Minibinder variants against a RelE/ParE family toxin

The surface covered by the binder was a patch of strands, loops and short stretches of helix, where exposed hydrophobic side chains lay beside an arginine-rich loop. It belonged to a bacterial RelE/ParE family toxin from a type II toxin-antitoxin system. The 78-residue minibinder laid its second helix across the hydrophobic part, while its N-terminal loop and first helix met the arginines. All structures and binding outcomes here were predicted by computation, and none was measured.

Target sequence: MVRISYHARTDIVDILRYTEVKFGAAARGRYQDLLQAAFRAIACEPGRVGSAARDELSPGLRSLHLFFCRLEVTSQRVVRPRHIVFYRAAAGEVIEIVRILHDVMEVSSHLEHLHQ

Starting binder: NEQEENETEEEREYDRRMLKFMSKVFPGKSPSQAESLYYHLLPEFAVKQYLENGDGKLSSEEILAGMQKFVREWKAKQ

Each trial was made on the current lead, meaning the best design up to that point.

The first mutation, H40F, replaced a histidine in the binder's second helix that rested against target Phe68. Of the starting design and the variant, the better predicted binder was the variant, which became the current lead. Phe40 kept the Phe68 contact and also reached target Gly50 and Ala52. A larger, nonpolar ring probably fitted better against these small loop residues.

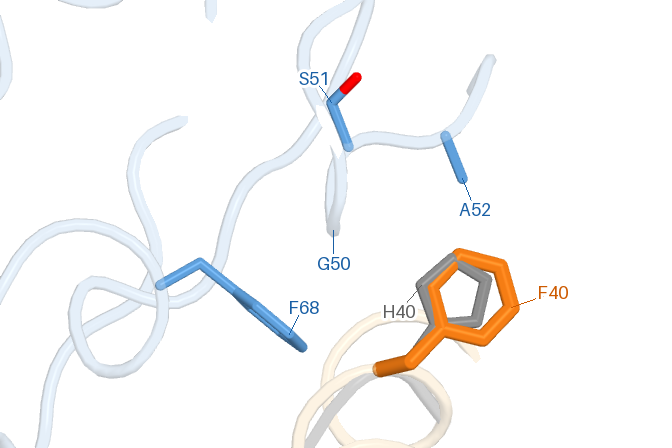
H40F beside target Gly50, Ser51, Ala52 and Phe68, with the old side chain in gray, the new one in orange and target residues in blue. Throughout, dashed lines are the polar contacts of just the one model drawn; some don't hold up in repeat predictions, and the text doesn't count them.

E10K reversed the charge of a first-helix residue that only grazed target Met105. Following this mutation, the binder was predicted to bind far more weakly. It could not be placed reliably, and the faint original contact did not explain the loss. Added positive charge may have been unwelcome near the target's arginines.

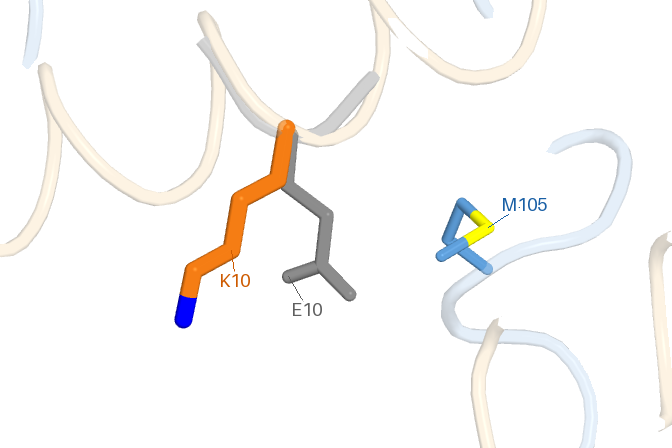
E10K overlaid on the earlier pose, with target Met105.

Y39L changed a second-helix tyrosine that lay against target His65, Phe67 and Phe68 and hydrogen-bonded to Arg80. The mutation severely undermined the modelled interaction, and no trustworthy complex emerged. Leucine preserved hydrophobicity but lacked the flat ring and hydroxyl, which suggested that a greasy side chain alone was insufficient.

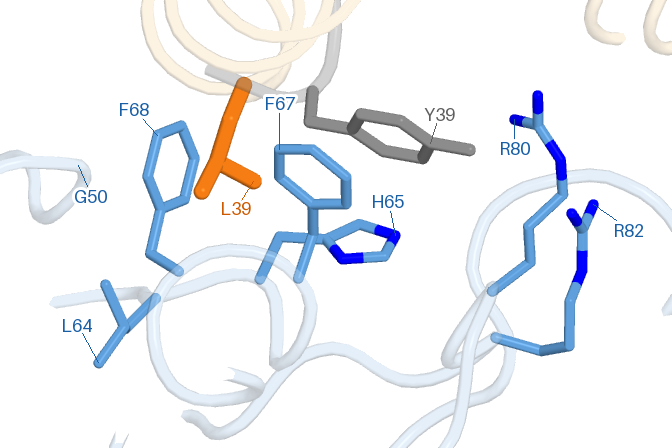
Y39L on the earlier pose, among target His65, Phe67, Phe68 and Arg80.

Y39Q, P43W and Y50W came together in the second helix, where Tyr39 met the target's aromatic cluster, Pro43 touched target Ile84 and Tyr50 touched target Leu111. Introducing them sharply lowered predicted affinity and left the binding mode unresolved. Loss of the ring at 39 or crowding by either tryptophan could have been responsible, but their effects could not be separated.

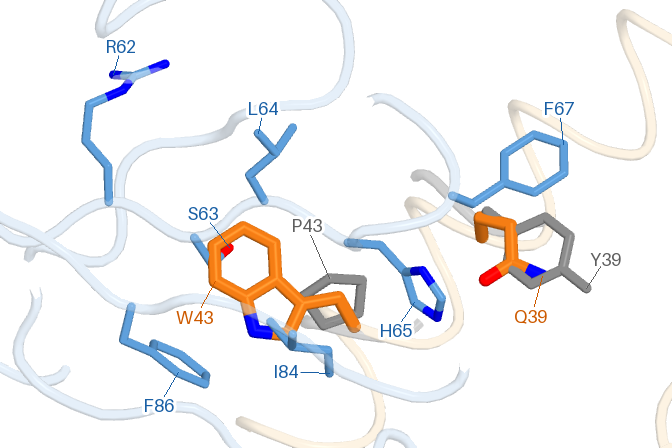
P43W and Y39Q on the earlier pose, with target His65, Phe67, Ile84 and Phe86.

The next trial looked at Y39H, which put a smaller ring in place of the tyrosine contacting target His65, Phe67, Phe68 and Arg80. The prediction was greatly reduced binding, with no dependable placement. Histidine is aromatic but shorter and more polar, so the site seemed to need the size or reach of tyrosine as well.

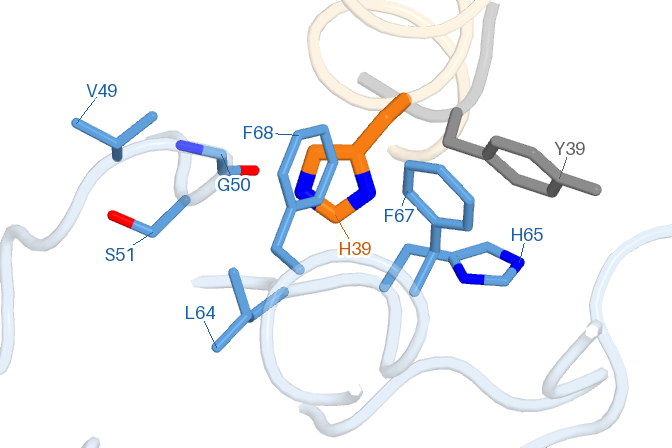
Y39H on the earlier pose, near target His65, Phe67 and Phe68.

E11D shortened a first-helix glutamate that leaned on target Arg82 and His102 and hydrogen-bonded to the latter. Binding dropped, according to the model. Asp11 formed a salt bridge with Arg82 but lost His102. Since the charge was unchanged, the likely cost was the reach needed to engage both residues.

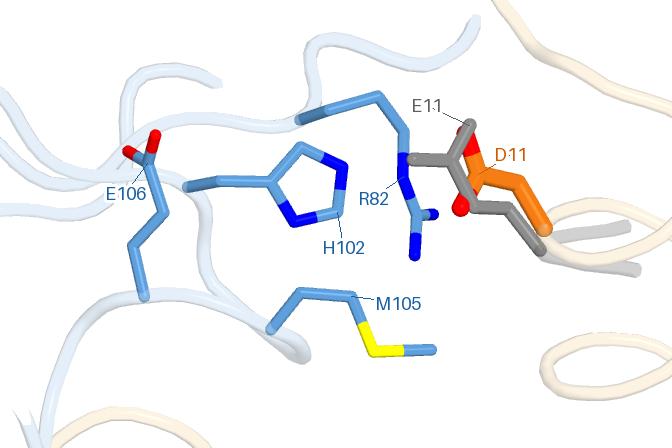
E11D with target Arg82, His102, Met105 and Glu106.

N6E added an acid to the binder's N-terminal loop, where Asn6 touched target Val78. Between the current lead and this variant, the better predicted binder was the lead. Glu6 retained Val78, met target Tyr31 and made a salt bridge with target Arg30, so the contacts did not account for the decline. An exposed ion pair does not always repay the cost of displacing water.

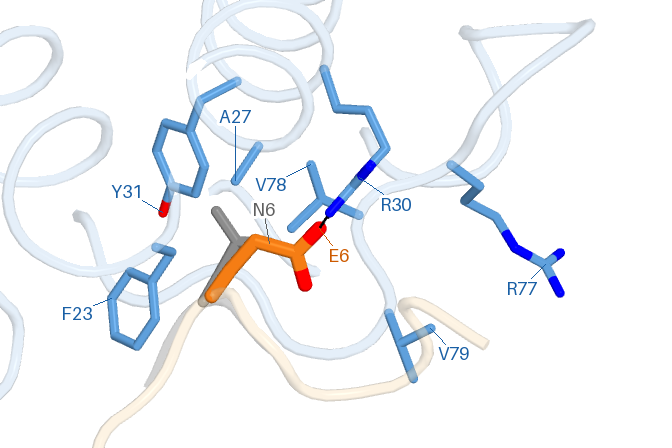
N6E with target Arg30, Tyr31 and Val78.

D15E lengthened the first-helix aspartate that formed a salt bridge with target Arg82. After this change, the binder was expected to bind much more weakly, and its position on the target became uncertain. As at position 11, keeping the charge was not enough, perhaps because the extra methylene moved the carboxylate out of alignment.

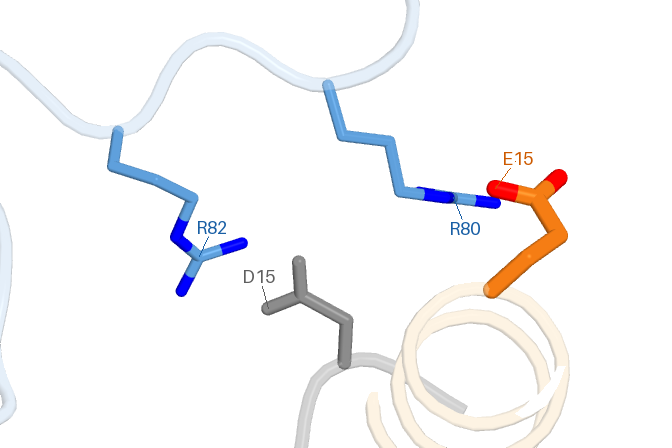
D15E on the earlier pose, beside target Arg80 and Arg82.

E5W, T8Q and E35K were tried together. In the binder's loop, Glu5 brushed target Phe23, Ala27 and Arg30, and Thr8 brushed Tyr18, Lys22 and Phe23. In its second helix, Glu35 touched target Phe67 and paired with Arg80. The combination badly undermined the predicted interaction and gave no reliable structure. A lysine facing Arg80 was a plausible source of repulsion, although it was never tested alone.

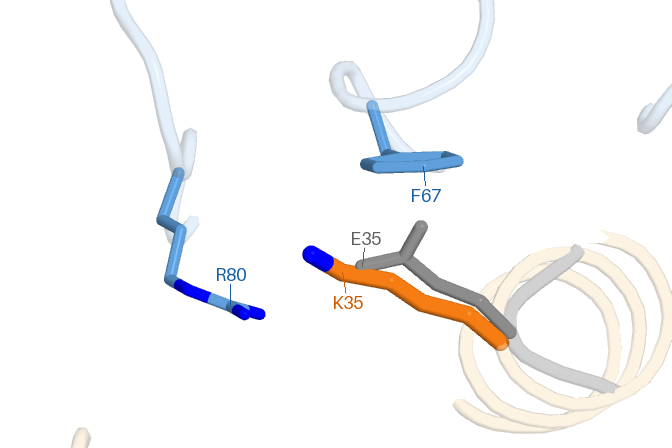
E35K on the earlier pose, with target Phe67 and Arg80.

E11D, Y39R and V47A altered the binder's contacts with target Arg82 and His102, with the aromatic cluster, and with Glu56, Leu57 and Phe86, respectively. Introducing the three lowered computed affinity greatly, and the new contacts could not be trusted. E11D had already been unfavorable alone. Arginine near a basic loop and a smaller side chain at 47 may have added to the damage.

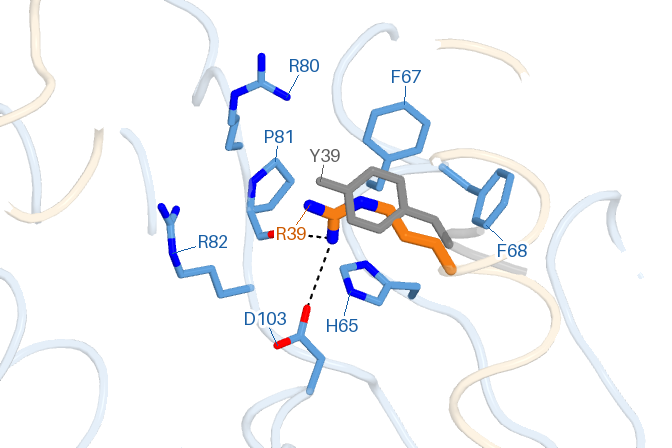
Y39R among target His65, Phe67, Phe68, Arg80 and Arg82.

Another trial examined E5D, T8D and Y14F. The two loop residues had only glancing contacts around target Phe23, while Tyr14 in the first helix rested on target Val104. The prediction was much poorer binding, without a settled arrangement of the two proteins. Those modest contacts offered no clear explanation, and no single mutation could be blamed.

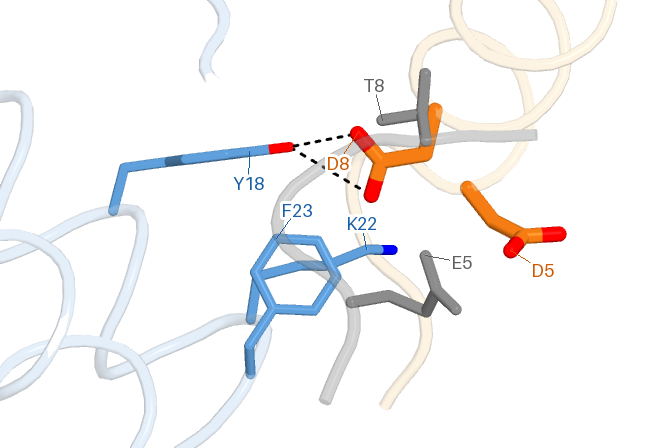
T8D and E5D near target Tyr18, Lys22 and Phe23.

V47F enlarged the second-helix valine nestled against target Glu56, Leu57 and Phe86. Binding fell steeply in the model, which found no convincing fit. The space probably suited a compact branched side chain, and a phenyl ring may have pushed the helix away.

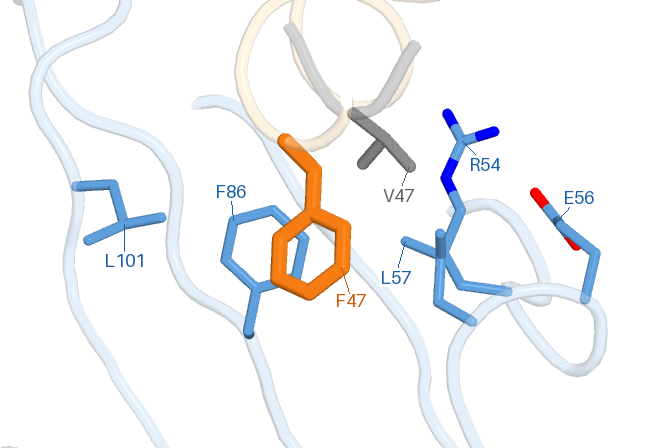
V47F with target Glu56, Leu57 and Phe86.

Y14F, E44A and Q49R were then combined. Binder Tyr14 touched target Val104, and in the second helix Glu44 lay against target Arg54 while Gln49 had no consistent partner. Of the current lead and this variant, the variant was by far the better predicted binder, and all three mutations were carried forward alongside H40F. Phe14 still met Val104, Ala44 scarcely reached Arg54, and a contact between binder Glu4 and target Arg30 disappeared. Arg49 gained a hydrogen bond to the Val104 backbone, a plausible source of the improvement, though this trial alone could not assign credit.

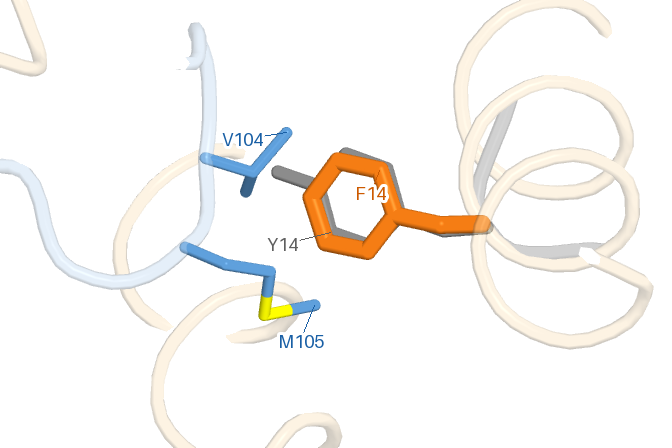
Y14F beside target Val104 and Met105.

E4A trimmed a binder loop glutamate that now only skimmed target Phe23. Following the mutation, predicted binding was about as strong as before, and the current lead was kept. Ala4 made no lasting contact, consistent with a position that contributed little.

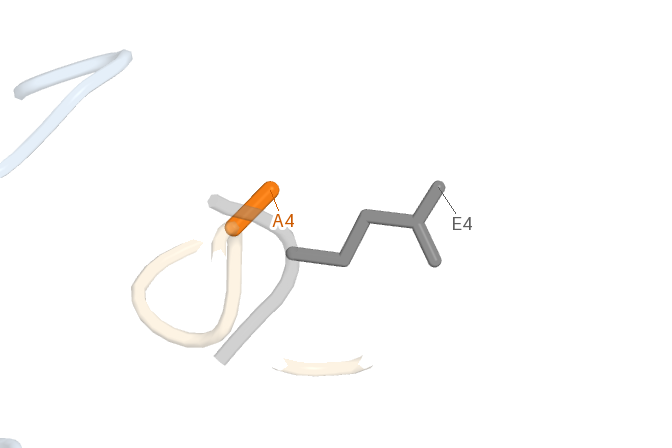
E4A, with no target residue close enough to be drawn.

R49Q restored glutamine in place of the binder arginine that hydrogen-bonded to the backbone of target Val104. The reversal heavily undermined the computed interaction, leaving no well-defined complex. Because Phe14 and Ala44 were still present, this isolated Arg49 as important to the current lead. Glutamine can also donate hydrogen bonds, but was presumably too short to make this one.

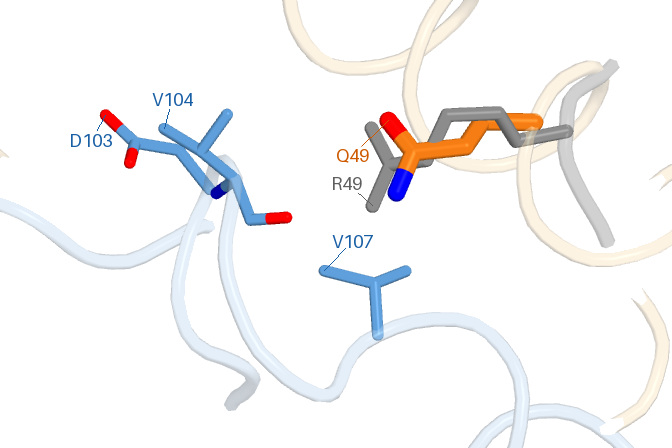
R49Q on the earlier pose, with target Asp103, Val104 and Val107.

E7V replaced a binder loop glutamate that touched target Arg80 and formed a salt bridge with Arg82. Introducing it raised predicted affinity, and the variant became the current lead. Val7 lay against Arg82, while binder Asp15 gained a salt bridge with Arg80. Valine may have covered the nonpolar stem of one arginine while letting Asp15 engage both.

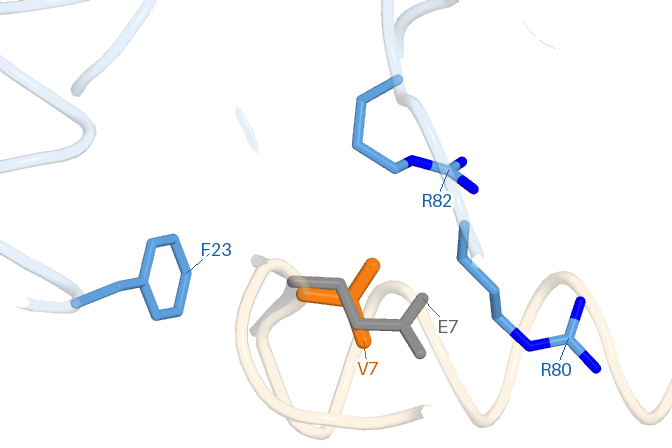
E7V with target Phe23, Arg80 and Arg82.

E5W, F14D and L58I were examined as a set. By then binder Glu5 paired with target Arg30 and Phe14 rested on target Met105, while Leu58, in a binder loop, had no regular contact. The prediction was a large reduction in binding, with no credible docking. Losing the salt bridge or placing a charge against methionine could each have contributed. E5W had appeared in an earlier unfavorable set, but was never isolated.

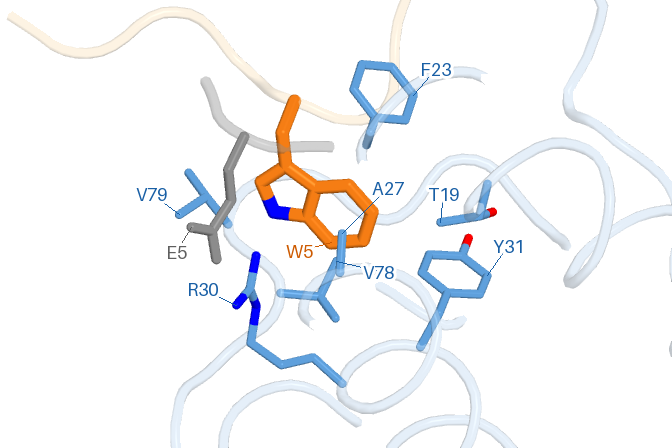
E5W near target Phe23, Ala27, Arg30 and Tyr31.

S60A removed a hydroxyl from the binder's third helix, where serine lightly touched target Met105. Binding held roughly steady in the model, and the mutation was not adopted. Ala60 had no persistent partner, suggesting that the original contact was dispensable.

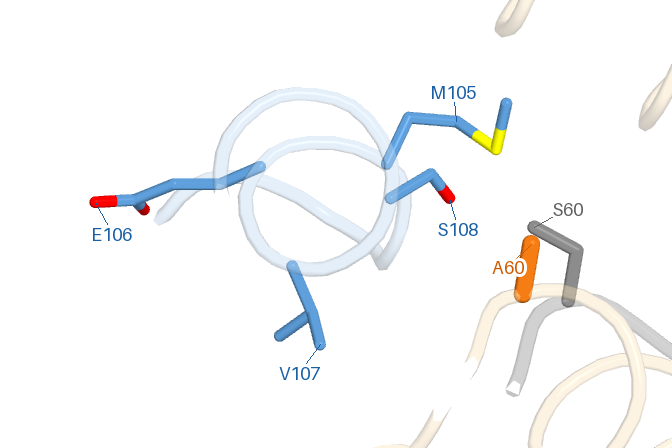
S60A near target Met105, Glu106, Val107 and Ser108.

L42R placed a charge in the second helix, where leucine sat against target His65 and Asp103. Of the two designs, the current lead was much the better predicted binder. Arg42 formed a salt bridge with Asp103 and touched target Val104, and binder Glu11 gained a salt bridge with target Arg82. However, Arg42 lost His65 and came close to the positive charge of Arg82. Repulsion and lost hydrophobic packing probably outweighed the new ion pairs.

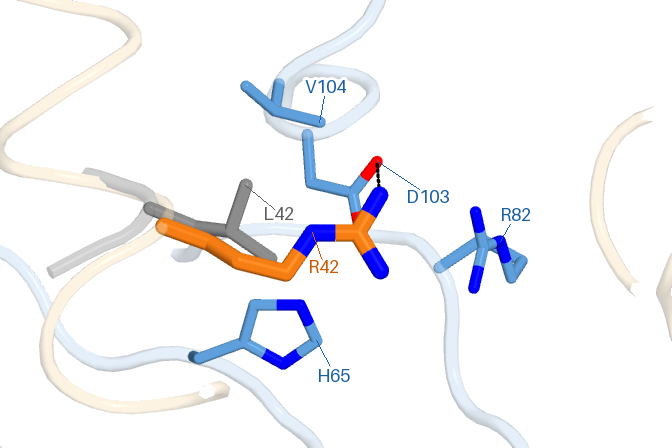
L42R among target His65, Arg82, Asp103 and Val104.

The best design overall carried E7V, Y14F, H40F, E44A and Q49R. It was predicted to bind far better than the starting design, and its interface was modelled with confidence.

Final binder: NEQEENVTEEEREFDRRMLKFMSKVFPGKSPSQAESLYYFLLPAFAVKRYLENGDGKLSSEEILAGMQKFVREWKAKQ

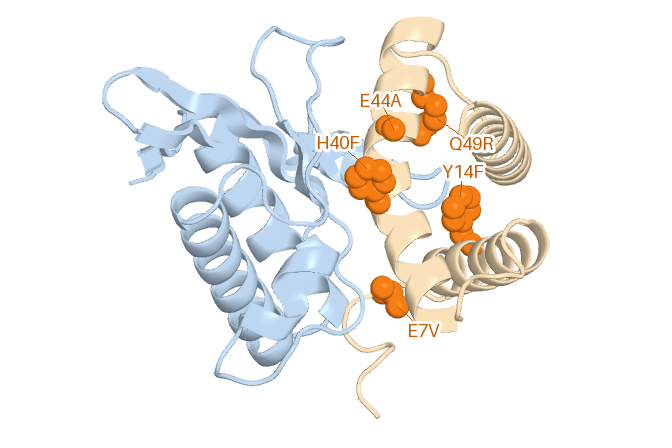
The whole final complex, with the target in pale blue, the binder in pale orange and side chains that differ from the start as orange spheres.

Taken together, the predictions favored a closely fitted, largely hydrophobic face on the binder's second helix. That meant Tyr39 against target His65, Phe67 and Phe68, with Phe40 extending the contact to target Gly50 and Ala52. Leucine was preferred to arginine at 42, beside target His65, and valine to phenylalanine at 47, beside target Leu57 and Phe86. Pro43 covered target Ile84 but was never varied alone. At 49, the predictions favored a long arginine able to reach the backbone of target Val104.

Around the target's basic loop, they favored acids of particular lengths: glutamate at binder position 11 to reach His102, and aspartate at 15 to pair with Arg80 and Arg82. Valine served better than another acid at 7. Binder positions 4 and 60 tolerated alanine, while the separate value of Phe14 and Ala44 remained unknown. The predictions argued against smaller side chains at 39, a bulky ring at 47, glutamate at 6, exchanging one acid for the other at 11 or 15, and positive charge at 10 or 42. A new salt bridge was no guarantee of better predicted binding on this surface.